Side-chain swaps in a minibinder against GreA

The starting design is a helical minibinder of 67 residues that lies against Pseudomonas putida transcription elongation factor GreA, mainly through its second helix. All structures and binding outcomes here come from computer models, and none was measured.

Target sequence: MSITKYPMTVQGARALEEEHLFLSKTERPRLSQAIGEARELGDLKENAEYHAAREEQGMVEARIRDIEGRLQNSVVIDVTTIPHTGKVIFGTTVVLANTETDEEVTYQIVGEDEADVKQGKLSSGAPIARAIIGKEEGDTVVVKTPSGTVEYEIVEVKHI

Starting design: GPETFEERVRRVFAEARAAGKIPLAYVELGIMQTEYYEEHGLTEEEIQRFYAETGELVEEILRELEQ

Here is the predicted structure of the unmutated complex.
């Protein structure tokens, strides 16, 4: 099976690296110590606290492995190093205006693993992102949504 | 005749490699993939297969360029 690399924002990569560091340098040692202390004391709390700590340890180790896989399979894109031409590309932040209502929305185009529409992070594979990638400030695009067709104007593309 | 999708990907990655800017080739690839499947009306299943095939193509190209 080929390993397909996917774009990731600098912010997304940094967040994963910071979480990995915290889990490996803080949580892993903390849990190892808690497990050892629970076994050493041999008091009334040993079984419940020991099992809870072992369960948490398993979740931490699984998360570390997941993060390592994601970082290995990604290409980090830093739009602040890319000349601004007004074109919508991966990692850019785009202000869209509904041409009928004048309502504006702002999205940063991010990797699928970073997507969070409520935080304004739009997957590059989402219908809106696919419609605007490669377009420029001032262009209009038509997007099909479950509630119908919406026309947006690309008001501003930011490299932040 | 006209440059095929594969020929264009090879050119884009070769130029980016020569300039020391491979991440920019991935940015261009995203645009090219969107243009391709919109032009050909691919279904979601076809798009996913297309991304996988393109990933394999890029890996091959990068190996060739390291030689």
């Amino acid at each position: 099976m080929s390993i397909t690399k996917y774009p990731m924002t600098v912010q997304g990569a940094r967040a994963l690296e910071e979480e990995h560091l915290f889990l490996s340098k803080t949580e892993r040692p903390r849990l190892s110590q808690a497990i050892g202390e629970a076994r050493e004391l041999g008091d009334l709390k040993e079984n419940a606290e020991y099992h809870a700590a072992r369960e948490e340890q398993g979740m931490v180790e699984a998360r570390i492995r997941d993060i390592e896989g994601r970082l290995q399979n990604s290409v980090v894109i830093d739009v602040t190093t890319i000349p601004h031409t007004g074109k919508v590309i991966f990692g850019t932040t785009v202000v869209l205006a509904n041409t009928e209502t004048d309502e504006e929305v702002t999205y940063q185009i991010v990797g699928e693993d970073e997507a969070d529409v409520k935080q304004g992070k739009l997957s590059s594979g989402a219908p809106i992102a696919r419609a605007i990638i490669g377009k420029e400030e001032g262009d209009t695009v038509v997007v099909k949504t479950p509630s119908g067709t919406v026309e947006y104007e690309i008001v501003e593309v930011k490299h932040i | 005749g006209p440059e095929t999708f594969e020929e264009r990907v090879r050119r884009v990655f070769a130029e980016a490699r020569a300039a020391g800017k491979i991440p920019l080739a991935y940015v261009e690839l995203g645009i090219m993939q969107t243009e391709y499947y919109e032009e050909h009306g691919l279904t979601e299943e076809e798009i996913q297969r297309f991304y996988a095939e393109t990933g394999e193509l890029v890996e091959e190209i990068l190996r060739e360029l390291e030689q």

Along binder helix 2, P23 and Y26 rest on target V75, L24 on target I82, and V27 on target I77 and I89. Farther on, binder I31 meets target G134, while binder T34 and Y37 lie against R130 in a target helix. From binder helix 3, E44 forms a salt bridge with that arginine, and E59 hydrogen-bonds to the backbone of target I3. Each trial is compared with the working design, the best variant so far.

Trial 1. What does Y37→W do, where the binder's tyrosine lies against target R130? Prediction: Computed binding goes down, and the swap is dropped. The variant cannot be placed reliably on GreA, so its contacts are unknown. The bulkier ring may be harder to fit beside the arginine.

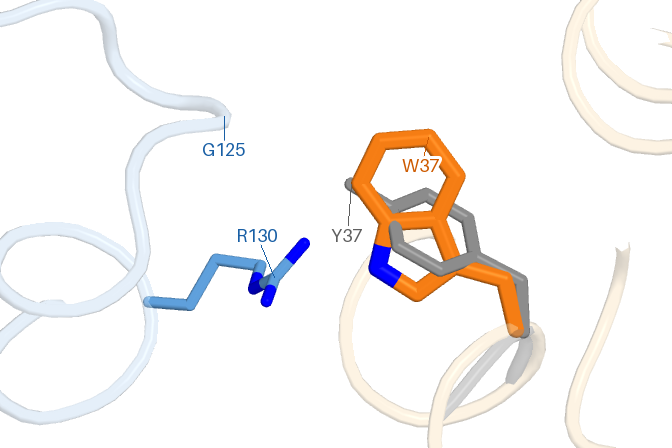
Y37→W near target G125 and R130, with the old binder overlaid on the new pose, the old side chain gray, the new one orange and target residues blue. The close-ups each come from a single predicted structure, whose polar contacts are dashed; a bond that most other predictions lack is treated as absent in the text.

Trial 2. How does Y26→F + I47→V fare, given that binder Y26 rests on target V75 and binder I47 only grazes target R130? Prediction: The pair is predicted to bind more weakly and is set aside. No dependable arrangement emerges. One swap removes a hydroxyl and the other a methyl group, and this trial cannot separate their effects.

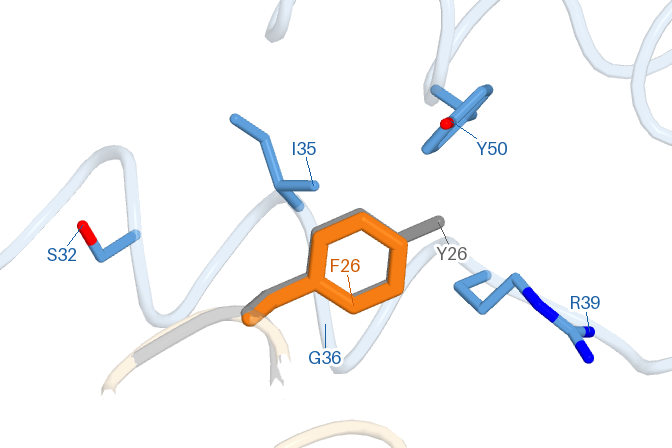
Y26→F, with the old binder overlaid on the new pose, near target S32, I35, R39 and Y50.

Trial 3. What follows from P23→F + Y37→W, at binder positions touching target V75 and R130 respectively? Prediction: Predicted affinity falls, and neither swap is kept. The binder's placement is uncertain. Since W37 is unfavorable alone, the result says little about F23.

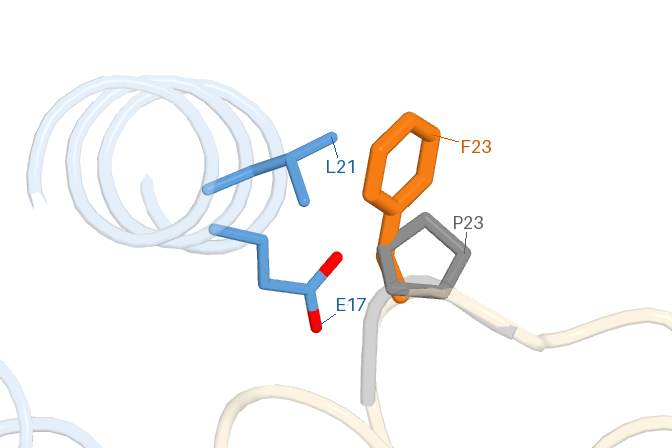
P23→F, with the old binder overlaid on the new pose, near target E17 and L21.

Trial 4. What about I31→F + E56→Q, where binder I31 meets target G134 and binder E56 has no lasting contact? Prediction: The modelled interaction gets weaker, so the working design stands. The model gives no trustworthy contacts. A rigid ring might crowd the target loop, though the lost negative charge could also matter.

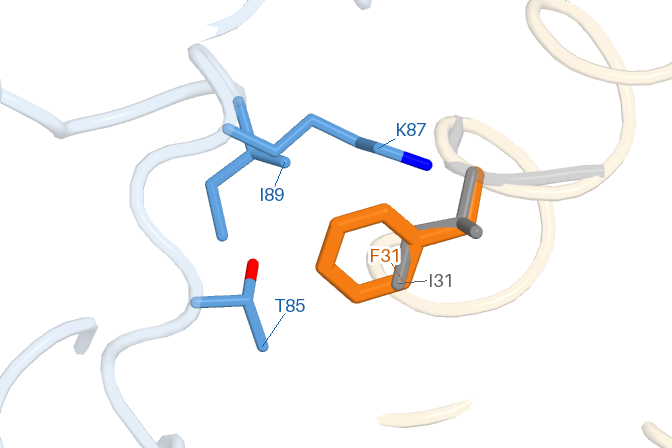
I31→F, with the old binder overlaid on the new pose, near target T85, K87 and I89.

Trial 5. How does the binder respond to P23→V, replacing the proline that sits on target V75? Prediction: Predicted binding is weaker, and proline stays. The variant finds no well-defined seat. Proline often suits the beginning of a helix, so it may shape this end of helix 2 in a way valine cannot.

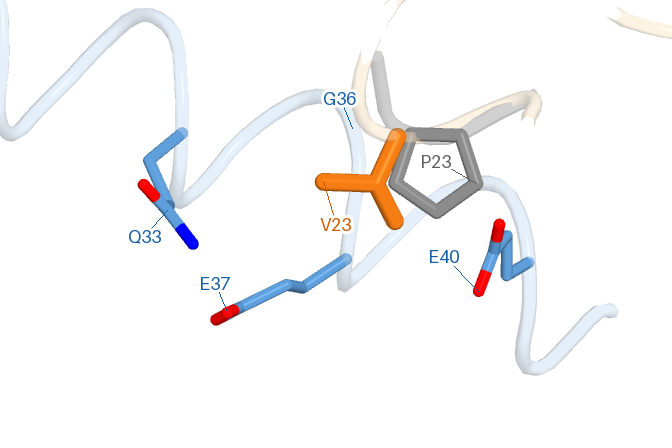
P23→V, with the old binder overlaid on the new pose, near target Q33, G36, E37 and E40.

Trial 6. What happens when Y26→I replaces the binder's ring on target V75 with a branched side chain? Prediction: Computed binding goes down, and tyrosine is retained. The complex is too uncertain for its contacts to be read. Isoleucine is hydrophobic, but perhaps this site needs tyrosine's reach, flat face or hydroxyl.

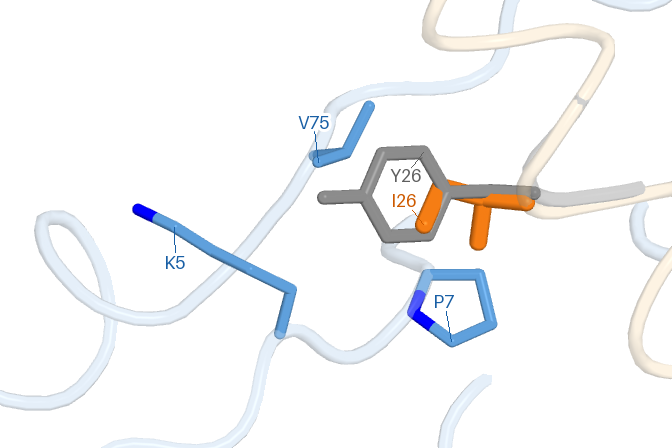
Y26→I beside target K5, P7 and V75.

Trial 7. What comes of P23→I + I31→V, changing the binder residues on target V75 and G134? Prediction: Predicted affinity falls, and both swaps are discarded. There is no reliable placement to inspect. Losing proline's backbone constraint or shortening the side chain at the target loop could each contribute.

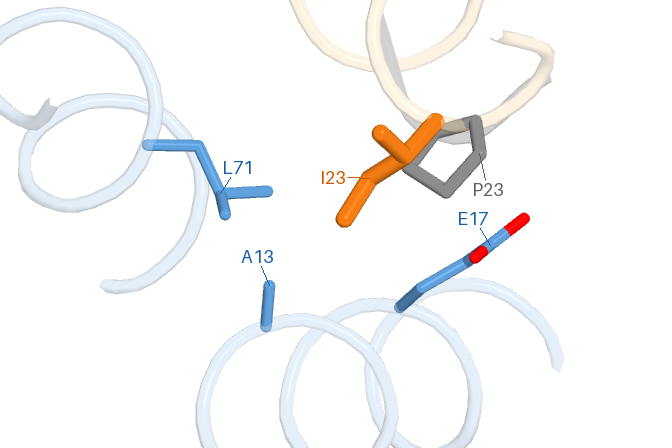
P23→I, with the old binder overlaid on the new pose, near target A13, E17 and L71.

Trial 8. What is the effect of Y51→W in binder helix 3, where the tyrosine has no consistent target partner? Prediction: This variant is predicted to bind more weakly and is not carried forward. Its position on GreA is unresolved, so contacts do not explain the loss.

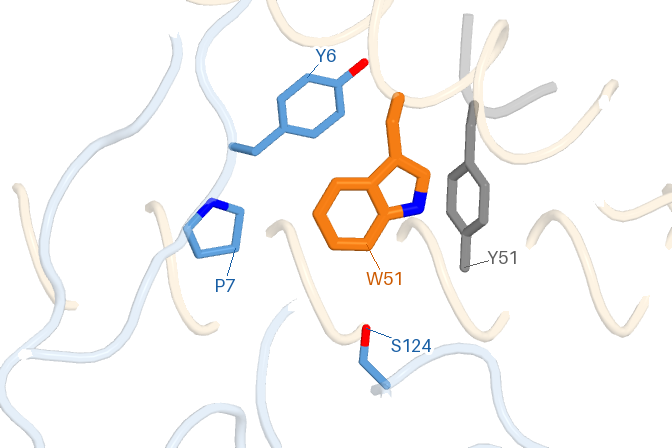
Y51→W beside target Y6, P7 and S124.

Trial 9. How does A19→S + Y37→E fare, with binder A19 in helix 1 lacking a regular contact and binder Y37 lying on target R130? Prediction: Predicted binding is far stronger, and this becomes the working design. Binder E37 forms a salt bridge with target R130, while S19 still has no regular partner. Glutamate offers the arginine an opposite charge, which neither tyrosine nor tryptophan can. That is the likely source of the gain, although the swaps are not tested separately.

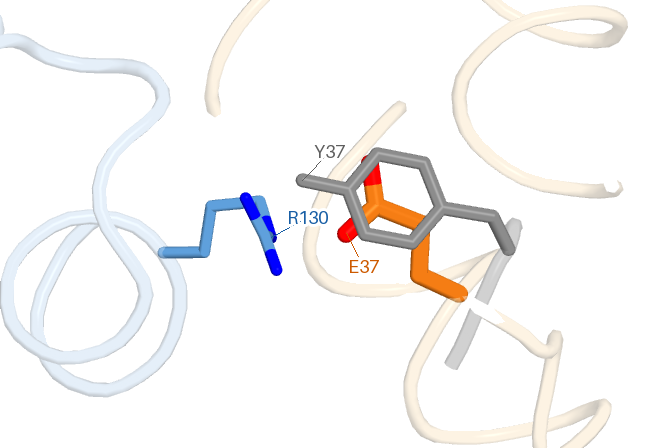
Y37→E beside target R130.

Trial 10. What does S19→A + G30→L do, when binder S19 makes no lasting contact and binder G30 only brushes target I133? Prediction: Predicted affinity rises sharply, and both swaps enter the working design. Binder L30 now rests against F90 in a target loop, and the restored A19 gains no partner. Leucine plausibly fills space that glycine leaves empty, and it also favors a helix more than glycine does. The contacts point to position 30, though this pair does not isolate it.

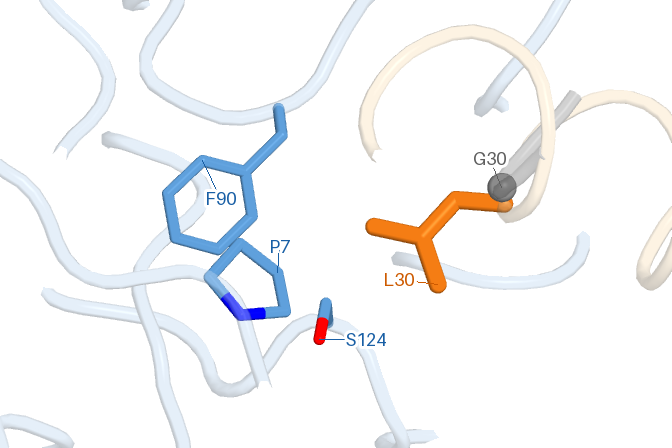
G30→L among target P7, F90 and S124.

Trial 11. What about T34→L, where the binder's threonine touches target R130 and I133 and hydrogen-bonds to the latter's backbone? Prediction: Computed binding is about the same, so threonine stays. Leucine touches both residues but cannot make the hydrogen bond. Elsewhere, binder E44 loses its salt bridge to target R130, while binder Y51 gains contact with target S2 and Y6, including a hydrogen bond to Y6. These gains and losses may roughly cancel.

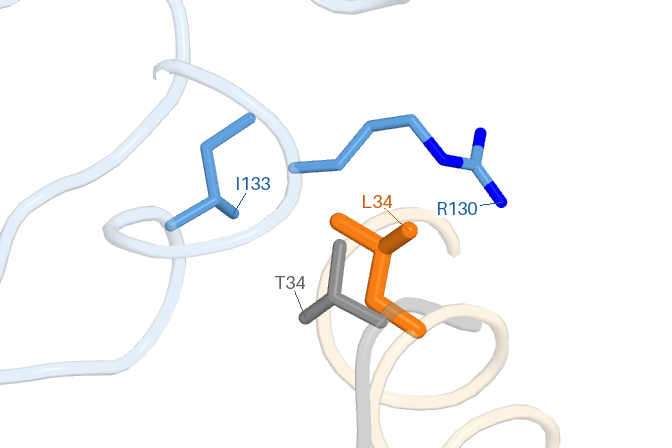
T34→L beside target R130 and I133.

Trial 12. What follows from P23→I + E59→Q, with binder P23 on target V75 and binder E59 now along target S2, I3 and T4? Prediction: The modelled interaction gets weaker, and the pair is dropped. Binder I23 meets target I77 instead of V75, and binder Q59 keeps only target I3. Binder Y26 also loses its contact with target K5, and binder T34 its hydrogen bond to target I133. Helix 2 may have shifted, which would fit the other losses on replacing proline, but the glutamine could share responsibility.

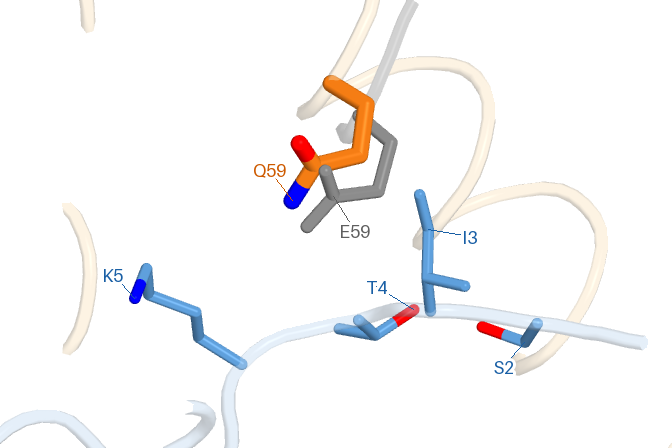
E59→Q beside target S2, I3, T4 and K5.

Trial 13. What does I47→V do alone, with this isoleucine of binder helix 3 now lying against target R130? Prediction: Computed binding goes up, and valine joins the working design. It still touches target R130, and binder E59 gains a hydrogen bond to the backbone of target T4. The smaller side chain may let helix 3 settle more comfortably. The loss in trial 2 could therefore reflect Y26→F, or the different interface before binder E37 and L30 were present.

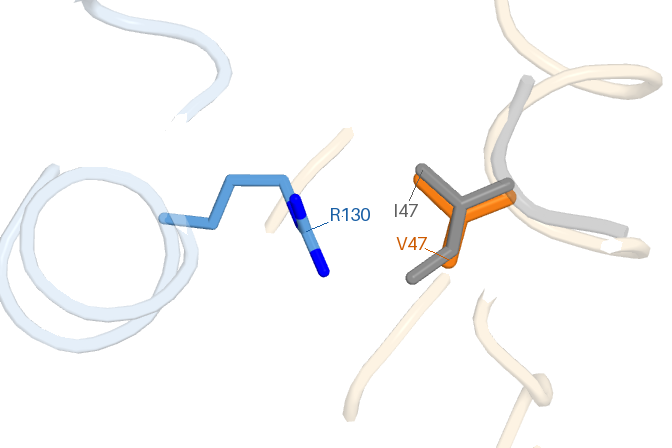
I47→V beside target R130.

Trial 14. How does L24→Y + E59→Y fare, where binder L24 touches target I82, and binder E59 touches target I3 and T4 and bonds to the T4 backbone? Prediction: Predicted affinity is essentially unchanged, and the working design stands. Binder Y24 keeps target I82 and adds a hydrogen bond to target T81, while binder Y59 holds only target I3. Binder E56 gains contact with target S2, but binder E37 no longer nestles against target R130. The new interactions seem to offset the lost ones.

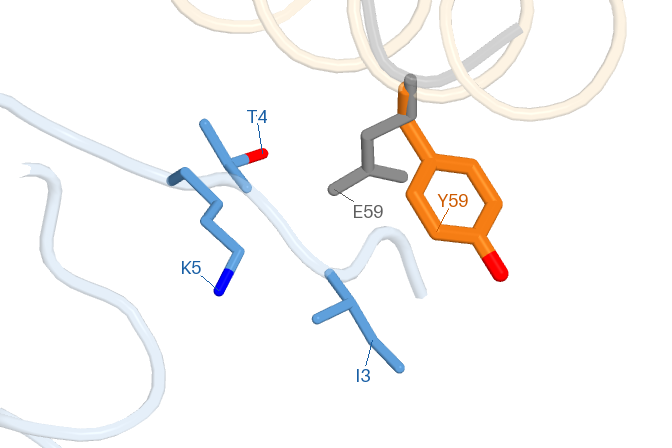
E59→Y beside target I3, T4 and K5.

Trial 15. What comes of Y26→L + V27→F, with binder Y26 on target K5 and V75 and binder V27 against target I77 and I89? Prediction: Predicted binding is far weaker, and neither swap is kept. The binder no longer has a dependable placement. Phenylalanine may be too large for valine's niche, and leucine, like isoleucine earlier, may be a poor substitute for tyrosine. Either or both could be responsible.

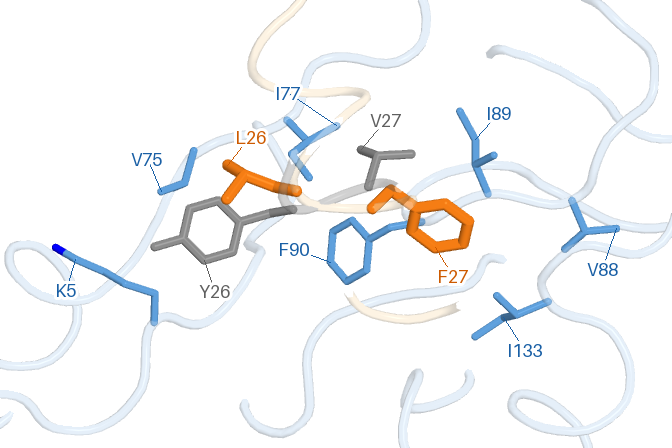
Y26→L + V27→F among target K5, V75, I77, I89 and F90.

The best design of the series is that of trial 13. It carries G30→L + Y37→E + I47→V and is predicted to bind far more tightly than the start, with a confidently modelled interface.

Final design: GPETFEERVRRVFAEARAAGKIPLAYVELLIMQTEYEEEHGLTEEEVQRFYAETGELVEEILRELEQ

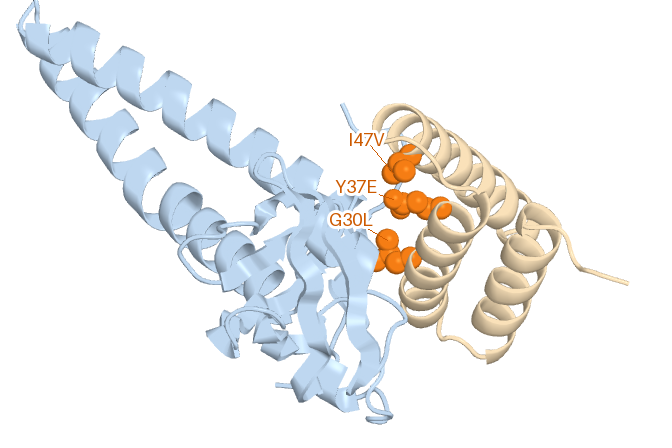
The final complex, with the target pale blue, the binder pale orange and the side chains that differ from the start as orange spheres.

What does GreA want from a binder? The predictions favor a largely hydrophobic face on helix 2. Binder P23 and Y26 cover V75 on a target strand, binder L24 meets target I82, and the compact binder V27 fits against target I77 and I89. Leucine at binder position 30 reaches target F90, and isoleucine at 31 lies on target G134.

Around target R130, they favor negative charge and modest bulk: glutamates at binder positions 37 and 44 for salt bridges, valine at 47, and threonine or leucine at 34. Binder E38 adds a salt bridge to target K135, and binder E59 holds the backbone near the target's N-terminus.

The predictions argue against tryptophan at binder positions 37 and 51, and against replacing binder P23 or Y26. Phenylalanine at binder position 27 or 31 also warrants caution, though each appears only alongside another swap.